Client: A lone phenylalanine in a target loop stands out at this site, among three arginines. The target is the cyanophage baseplate Pam3 plug gp18 domain-containing protein, or possibly one domain of it.

Its sequence is: MTNYAFTGNETKAITFTPTLDGTVYNASVTWNIAAQRWYITITSGDGTRLITRPMVESPADRDINLLFGVFTSTLVWREINGVIEVN

The starting design, a 72-residue minibinder, is: SLEERMFALLKEFKPGISDKEAEFLVEIAEYDDLVDADEFFDEFMGPEVAYNPEFVRRARKIMEEMARARAQ

Backbone model:
Amino acid sequence: MTNYAFTGNETKAITFTPTLDGTVYNASVTWNIAAQRWYITITSGDGTRLITRPMVESPADRDINLLFGVFTSTLVWREINGVIEVN
Amino acid sequence: SLEERMFALLKEFKPGISDKEAEFLVEIAEYDDLVDADEFFDEFMGPEVAYNPEFVRRARKIMEEMARARAQ
């Protein structure tokens, strides 16, 4: 499990490079002005966009997996802890 | 239960949705802001369902009940 800092109060987009299903991807969390919320985008090394989804927080006792249907690895935002958990 | 009502609604409007997809959408509906769930409905149900006024009305009613139950 790897944690990446993200509180939801950032003034700039964040980026990180998680390993998902054994491969390194580019992840970004950006503020969408039209929707007025953060979005997560997962892009492969060749620039293919695999996921663009609203950055929904997970409560402490449940996993809302933002990678559902695309990877067997999981990505969960624990907004209460200010971290993104990747497994 | 509210989860079962939401699940049944999703199956009604998209009978071919998989159980796993419907279960995921129930989790989104329970914990996301009511305004923002529409993008997940669009992704998994399609825009013709996600923006159907009858679906929206019924889904938002259930989500409002879920939010009230969560606050208690």
């Amino acid at each position: 499990m790897t944690n990446y800092a993200f509180t939801g109060n950032e003034t700039k987009a964040i980026t990180f490079t998680p390993t998902l299903d054994g491969t390194v991807y580019n992840a970004s969390v950006t503020w969408n002005i039209a929707a007025q919320r953060w979005y997560i985008t997962i892009t492969s090394g060749d620039g293919t966009r695999l996921i663009t989804r609203p950055m929904v927080e997970s409560p402490a006792d449940r996993d809302i997996n933002l990678l559902f249907g695309v990877f067997t690895s999981t990505l969960v935002w624990r907004e209460i802890n200010g971290v993104i958990e990747v497994n | 239960s509210l989860e079962e009502r939401m699940f049944a609604l999703l199956k009604e409007f998209k009978p071919g949705i998989s159980d796993k997809e419907a279960e995921f959408l129930v989790e989104i509906a329970e914990y996301d802001d009511l305004v923002d769930a529409d993008e997940f409905f669009d992704e998994f149900m399609g825009p013709e369902v996600a923006y159907n006024p009858e679906f929206v009305r019924r889904a938002r009613k259930i989500m409002e009940e879920m939010a009230r139950a969560r606050a208690q």

How do they fit together?

Consultant: That residue is Phe68, and the binder's second and third helices both touch it. Helix 2 also meets target Pro59, Arg62 and Ile64 in the loop, while helix 3 lies against target Arg37, Tyr39, Arg53 and Pro54 in the strands. All structures and outcomes here are computed estimates, and none has been measured.

Client: Take a helix 2 mutant, glutamate 21 to valine with glutamate 27 to tyrosine. Glu21 rests against target Phe68, and Glu27 against target Arg62.

Consultant: It ranks far lower than the start, with no reliable binding arrangement. Losing an acid beside the arginine may hurt, as may the added bulk, but the two swaps cannot be separated.

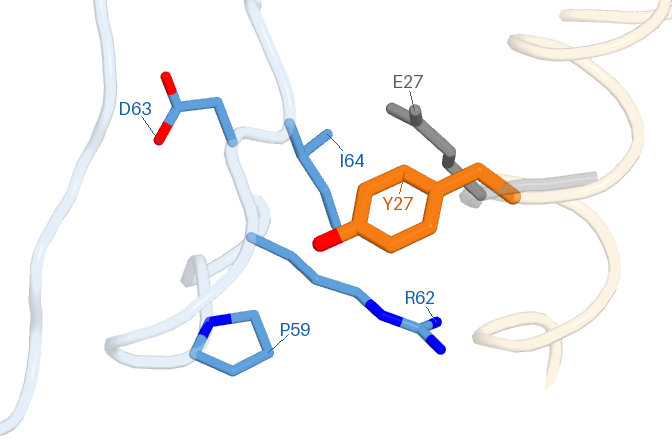
Glutamate 27 to tyrosine near target Arg62 and Ile64, with the old side chain gray, the new one orange and target residues blue. Dashes in these pictures mark polar contacts in a single prediction; a bond that most other predictions lack is treated as absent in the text.

Client: What about tyrosine 31 to glutamine with phenylalanine 44 to leucine? Tyr31, in helix 2, touches target Pro59, Arg62 and Ile64, while Phe44, in helix 3, meets target Phe68.

Consultant: Predicted affinity decreases sharply, and the binder cannot be placed with confidence. Two aromatic rings go at once, so lost packing surface is a plausible cause, though either swap could dominate.

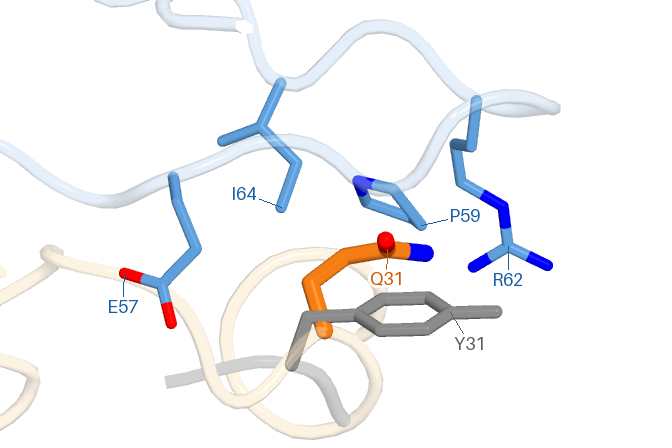
Tyrosine 31 to glutamine, laid onto the earlier pose, near target Pro59, Arg62 and Ile64.

Client: And phenylalanine 24 to leucine alone? That helix 2 ring lies against target Phe68.

Consultant: This is predicted to be strongly deleterious, and no convincing complex emerges. Leucine is still hydrophobic, which suggests that the position needs the size or flat shape of the phenyl ring.

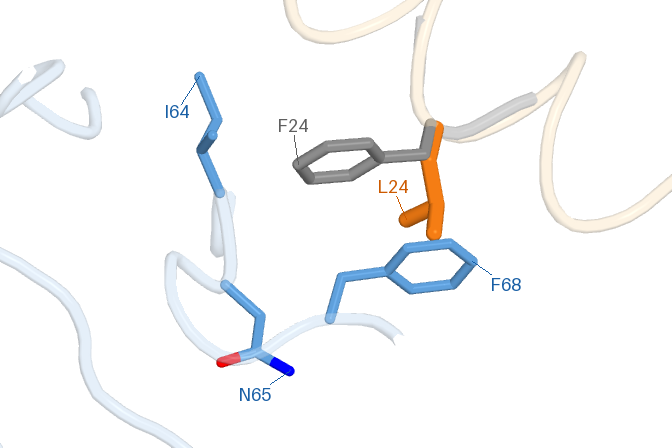
Phenylalanine 24 to leucine, laid onto the earlier pose, near target Ile64, Asn65 and Phe68.

Client: In helix 3, Asp36 forms a salt bridge with target Arg37, and Glu43 with target Arg53. How does aspartate 36 to methionine with glutamate 43 to threonine fare?

Consultant: It ranks lower. Met36 lies against target Arg37 and Pro54, but Thr43 makes no lasting contact. The methionine's packing apparently fails to make up for the lost charge pairing.

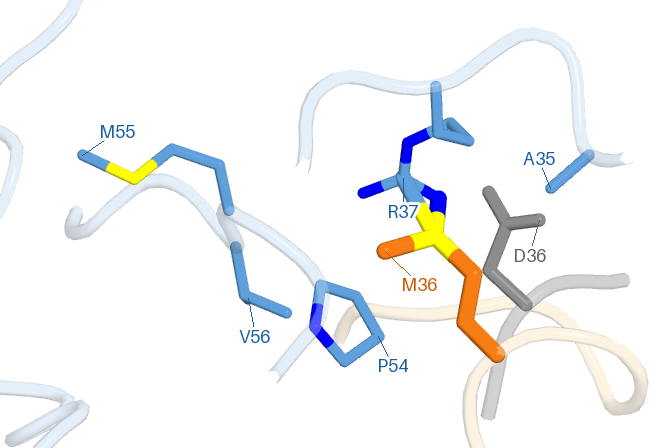
Aspartate 36 to methionine, near target Arg37, Pro54 and Val56.

Client: Consider lysine 20 to tryptophan with glutamate 39 to methionine. Lys20, in helix 2, grazes target Phe68. Binder Glu39, in helix 3, hydrogen-bonds to target Tyr39 and touches target Pro54.

Consultant: The mutant ranks far worse, and its placement is too uncertain to read contacts from. The bulky tryptophan may fit poorly, and methionine cannot keep the same hydrogen bond, but neither effect is isolated.

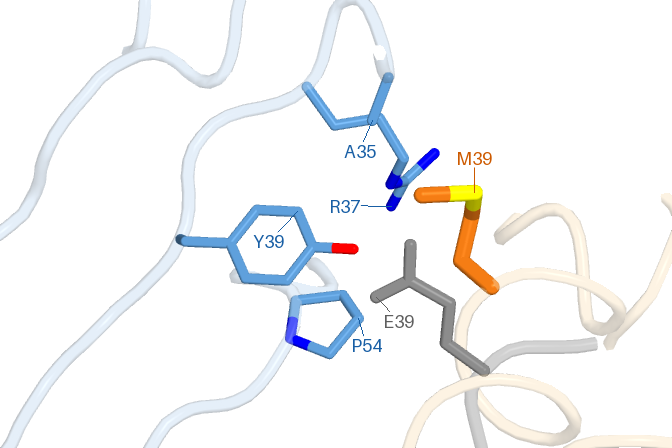
Glutamate 39 to methionine, near target Arg37, Tyr39 and Pro54.

Client: Suppose phenylalanine 24 to leucine comes with glutamate 30 to tryptophan. Phe24 meets target Phe68, and Glu30, also in helix 2, pairs with target Arg62.

Consultant: Predicted affinity decreases steeply, with no dependable pose. The leucine swap does that alone, so this says little about position 30 except that tryptophan offers no rescue.

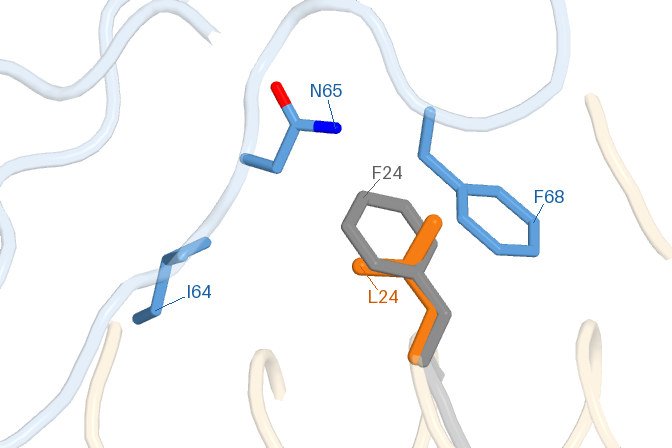
Phenylalanine 24 to leucine in this double mutant, laid onto the earlier pose, near target Ile64 and Phe68.

Client: What happens with aspartate 32 to glycine? Asp32 sits in the loop between helices 2 and 3, against target Val56.

Consultant: It ranks far higher and becomes the working design. Gly32 only brushes the valine, but its neighbours gain contacts: Glu27 forms a salt bridge with target Arg62, Asp33 forms one with target Arg37, and Val35 settles against that same Arg37. Glycine probably helps by removing a charge from a hydrophobic surface, or by allowing a turn that seats the surrounding residues better.

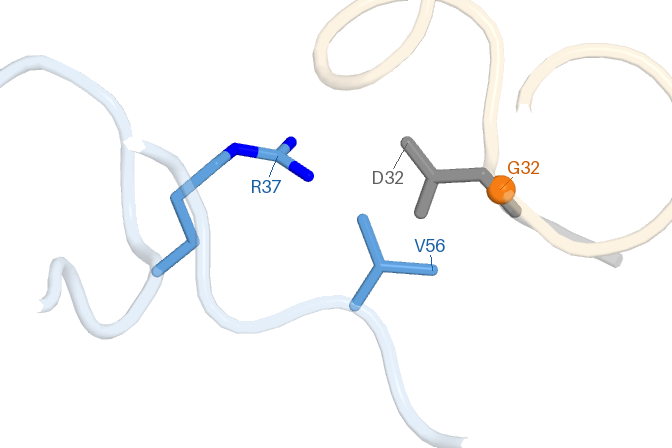
Aspartate 32 to glycine, near target Arg37 and Val56.

Client: On that background, how about phenylalanine 24 to tryptophan, at the contact with target Phe68?

Consultant: It ranks much worse. Trp24 keeps that contact and hydrogen-bonds to the backbone of target Asn65. However, binder Lys20, Glu27 and Ile28 respectively lose packing with target Phe68, the salt bridge to Arg62 and packing with Val56. The larger ring seems to push its neighbours away, costing more than a hydrogen bond returns.

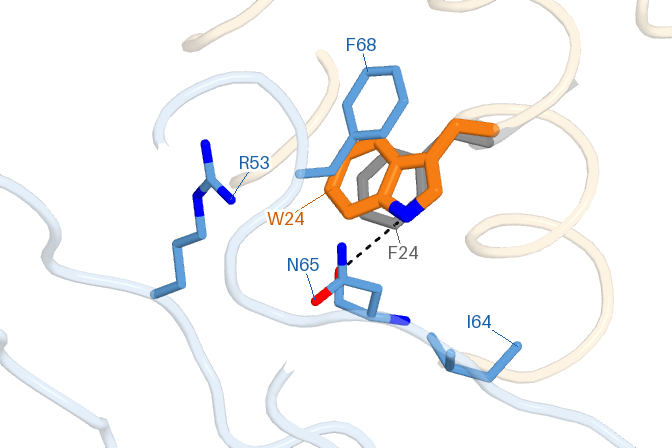
Phenylalanine 24 to tryptophan, near target Asn65 and Phe68.

Client: Take aspartate 36 to serine with phenylalanine 40 to tyrosine, both in helix 3. Asp36 now pairs with target Arg37 and touches target Val56. Phe40 covers target Arg53, Pro54 and Val56.

Consultant: Predicted affinity increases, and both swaps join the working design. Ser36 touches target Pro54, while Tyr40 lies against target Arg53 and Pro54 and hydrogen-bonds to the proline's backbone. Binder Glu27 also gains contact with target Ile64. The new hydroxyl may anchor the ring, though serine could share the credit.

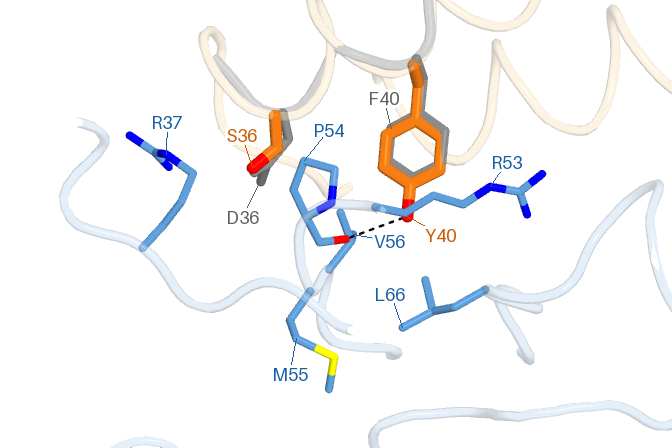
Phenylalanine 40 to tyrosine and aspartate 36 to serine, near target Arg37, Arg53 and Pro54.

Client: What of glutamate 3 to arginine with glutamate 65 to arginine? They sit in binder helices 1 and 5, with no regular target contact.

Consultant: The pair is predicted to be neutral and is not kept. Binder Arg3 comes near the like charge of target Arg62, while binder Arg65 stays out of contact. Both positions seem too peripheral for charge reversal to matter much.

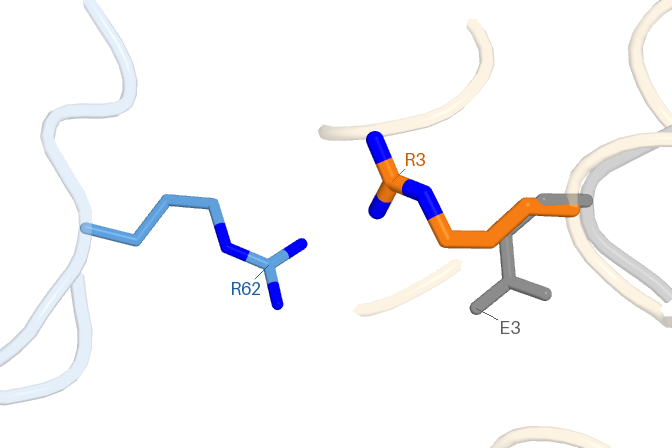
Glutamate 3 to arginine, near target Arg62.

Client: And valine 35 to glutamate with glutamate 43 to proline, in helix 3? Val35 leans on target Arg37, and Glu43 pairs with target Arg53.

Consultant: That mutant ranks far lower. Glu35 finds no stable partner, Pro43 touches target Phe68 instead, and binder Phe44 loses its contact with target Arg53. Proline removes a salt bridge and, lacking a backbone amide hydrogen, may distort the helix. Losing the valine could also contribute.

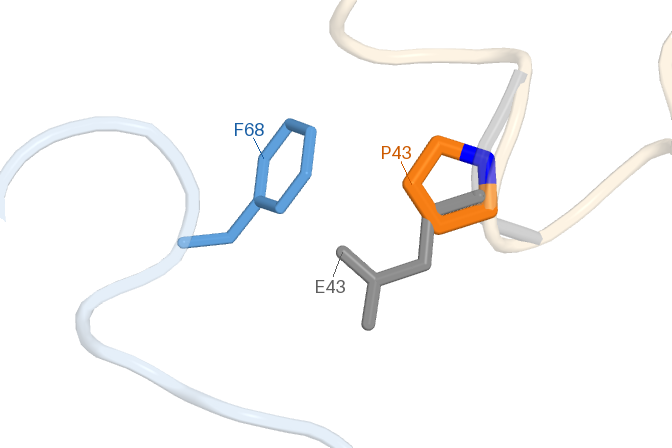
Glutamate 43 to proline near target Phe68, with the old binder laid onto the new pose.

Client: How does tyrosine 40 to arginine with glutamate 43 to glutamine do? Both old residues engage target Arg53, and Tyr40 also bonds to target Pro54.

Consultant: It is predicted to be highly deleterious, leaving no trustworthy pose. Adding a positive charge beside the target arginine while removing its acidic partner probably creates repulsion, on top of losing the ring.

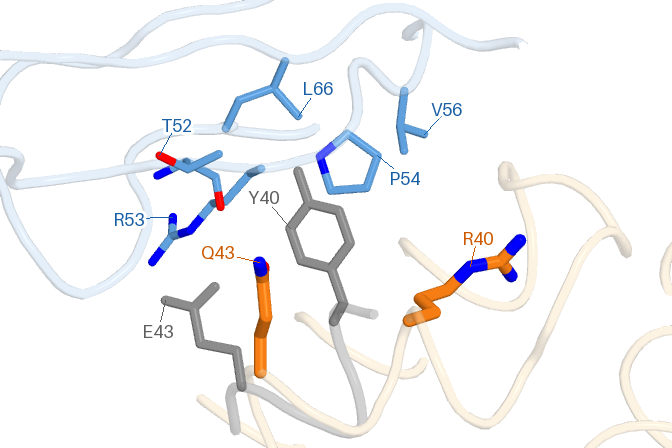
Tyrosine 40 to arginine and glutamate 43 to glutamine, laid onto the earlier pose, near target Arg53 and Pro54.

Client: Consider glutamate 27 to alanine with valine 35 to methionine. Glu27 pairs with target Arg62 and touches target Ile64, and Val35 meets target Arg37.

Consultant: The rank is about unchanged, so the working design stays. Ala27 still touches the isoleucine, and Met35 keeps the valine's partner. The salt bridge from position 27 looks dispensable, unless methionine offsets its loss.

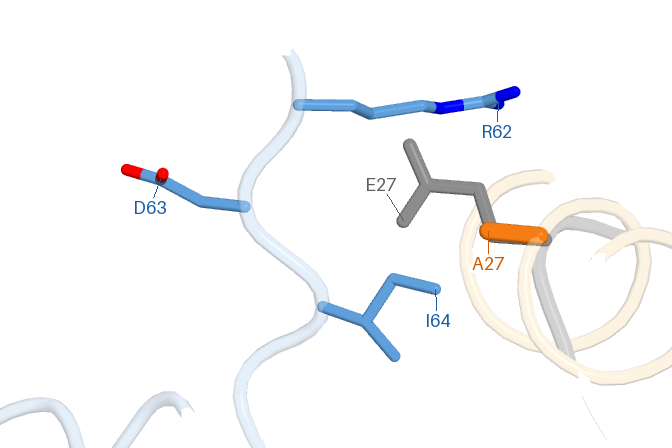
Glutamate 27 to alanine, near target Arg62 and Ile64.

Client: What about glutamate 27 to aspartate with aspartate 38 to isoleucine? Glu27 has those same contacts, while Asp38, in helix 3, has no consistent target partner.

Consultant: This ranks better, and both swaps are carried forward. Asp27 keeps the salt bridge to target Arg62 and the contact with target Ile64, while Ile38 stays off the target. The contacts do not explain the gain. A shorter acid may be easier to hold in place, or isoleucine may suit the helix better.

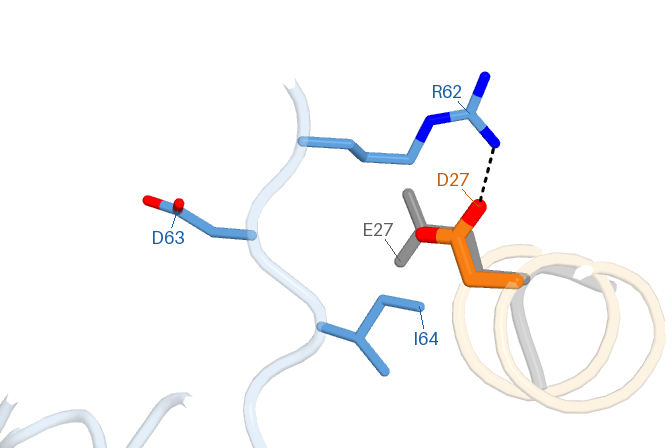
Glutamate 27 to aspartate, near target Arg62 and Ile64.

Client: Take lysine 20 to alanine with glutamate 39 to alanine. Lys20 now rests on target Phe68, and binder Glu39 hydrogen-bonds to target Tyr39 and touches target Pro54.

Consultant: Predicted affinity holds about level, and neither swap is adopted. Ala20 still reaches the phenylalanine and Ala39 the proline, but contact with the tyrosine disappears. That suggests the hydrogen bond contributes little, and makes its loss a weak explanation for the earlier tryptophan and methionine mutant.

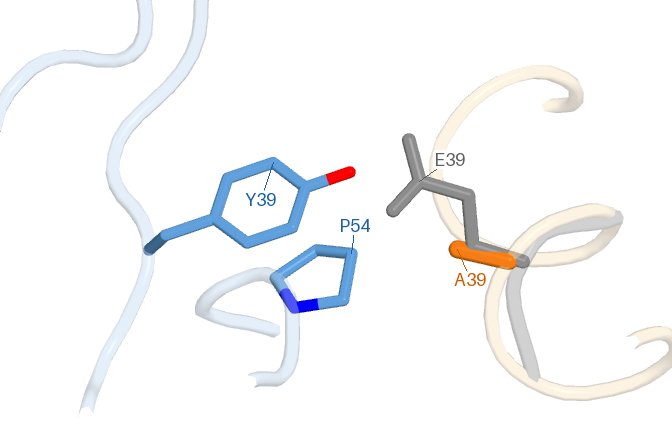
Glutamate 39 to alanine, near target Tyr39 and Pro54.

Client: And isoleucine 28 to leucine with serine 36 to proline? Ile28, in helix 2, contacts target Val56 and Ile64. Ser36 touches target Pro54 and now hydrogen-bonds to target Arg37.

Consultant: The mutant ranks much lower. Leu28 keeps only the valine, and Pro36 touches both of serine's partners without the hydrogen bond. Binder Asp27 also loses target Ile64, and Asp33 its salt bridge to target Arg37. Either altered branching or proline's rigid backbone could shift the fit.

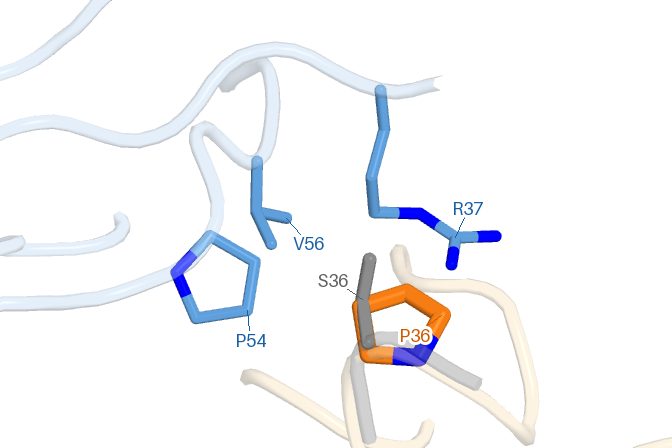
Serine 36 to proline, near target Arg37, Pro54 and Val56.

Client: How about glutamate 21 to tyrosine alone? Glu21 lies against target Phe68.

Consultant: It is predicted to be neutral, so glutamate stays. Tyr21 touches the same ring, which suggests that this spot has little to gain from more aromatic surface.

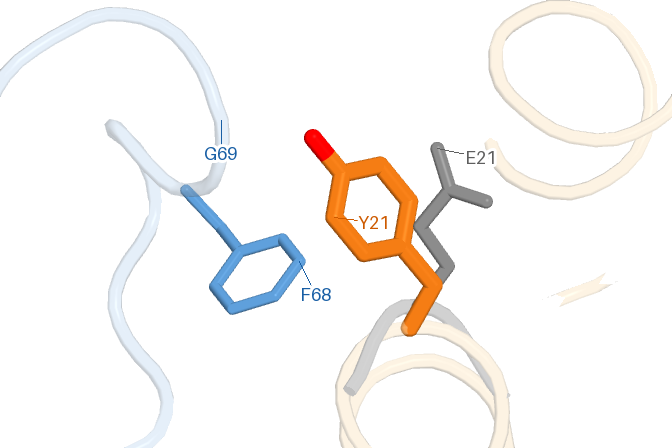
Glutamate 21 to tyrosine, near target Phe68 and Gly69.

Client: Suppose glutamate 21 to leucine comes with phenylalanine 44 to histidine. Both old residues contact target Phe68, and Phe44 also meets target Arg53.

Consultant: It ranks about the same, leaving the working design unchanged. Leu21 keeps its contact, while His44 only skims both partners. Position 44 appears to tolerate a smaller, more polar ring, although leucine could be compensating.

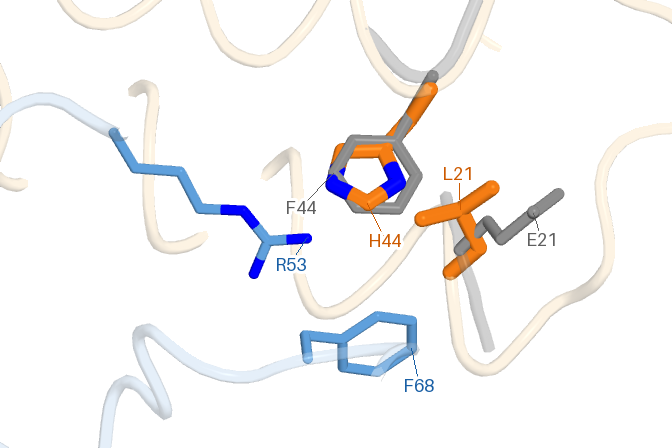
Phenylalanine 44 to histidine and glutamate 21 to leucine, near target Arg53 and Phe68.

Client: What if phenylalanine 44 to histidine comes with tyrosine 40 to isoleucine? Phe44 has those same partners, and Tyr40 covers target Arg53 and Pro54, bonding to the latter's backbone.

Consultant: Predicted affinity decreases. Ile40 touches only target Pro54, without the hydrogen bond, and His44 only target Phe68. Binder Ile28 also loses target Ile64, and binder Glu39 loses target Pro54. Since histidine is tolerated in the previous mutant, losing the tyrosine is the likelier cause, though it is not tested alone.

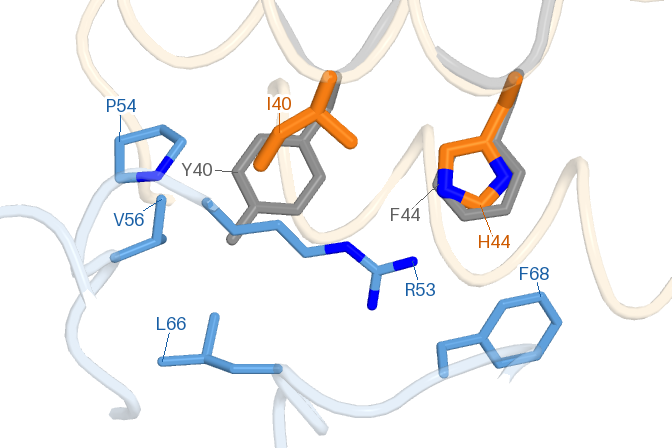
Tyrosine 40 to isoleucine and phenylalanine 44 to histidine, near target Arg53, Pro54 and Phe68.

Client: Which design ranks highest overall?

Consultant: The working design carrying Asp27, Gly32, Ser36, Ile38 and Tyr40. It ranks far better than the start, and its interface is predicted with confidence.

Its sequence is: SLEERMFALLKEFKPGISDKEAEFLVDIAEYGDLVSAIEYFDEFMGPEVAYNPEFVRRARKIMEEMARARAQ

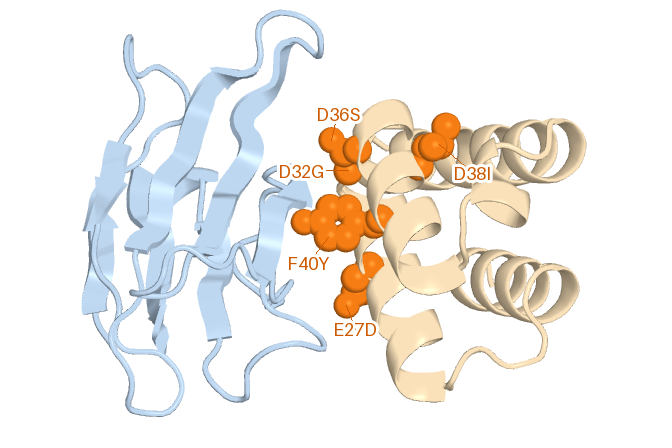
The whole final complex, with the target pale blue, the binder pale orange and side chains that differ from the start as orange spheres.

Client: So what does this target want from a binder?

Consultant: The clearest predicted preferences, each resting on single swaps, are glycine at binder position 32, beside target Val56, and phenylalanine at 24, against target Phe68. Paired swaps suggest more tentatively that the binder should keep Tyr40 over target Arg53 and Pro54, a small polar serine at 36, and Ile28 and Tyr31 against the target loop.

The favored design also meets each target arginine at the site with acid: binder Asp33 for Arg37, Glu43 for Arg53, and Asp27 and Glu30 for Arg62, though the charge at 27 may be optional. Binder positions 3, 21 and 65 look permissive, and 20 and 39 accept alanine together.

The predictions disfavor leucine or tryptophan at 24 and aspartate at 32. They also go against mutants that put proline in helix 3, remove the ring at 40 or take the acid away from target Arg53.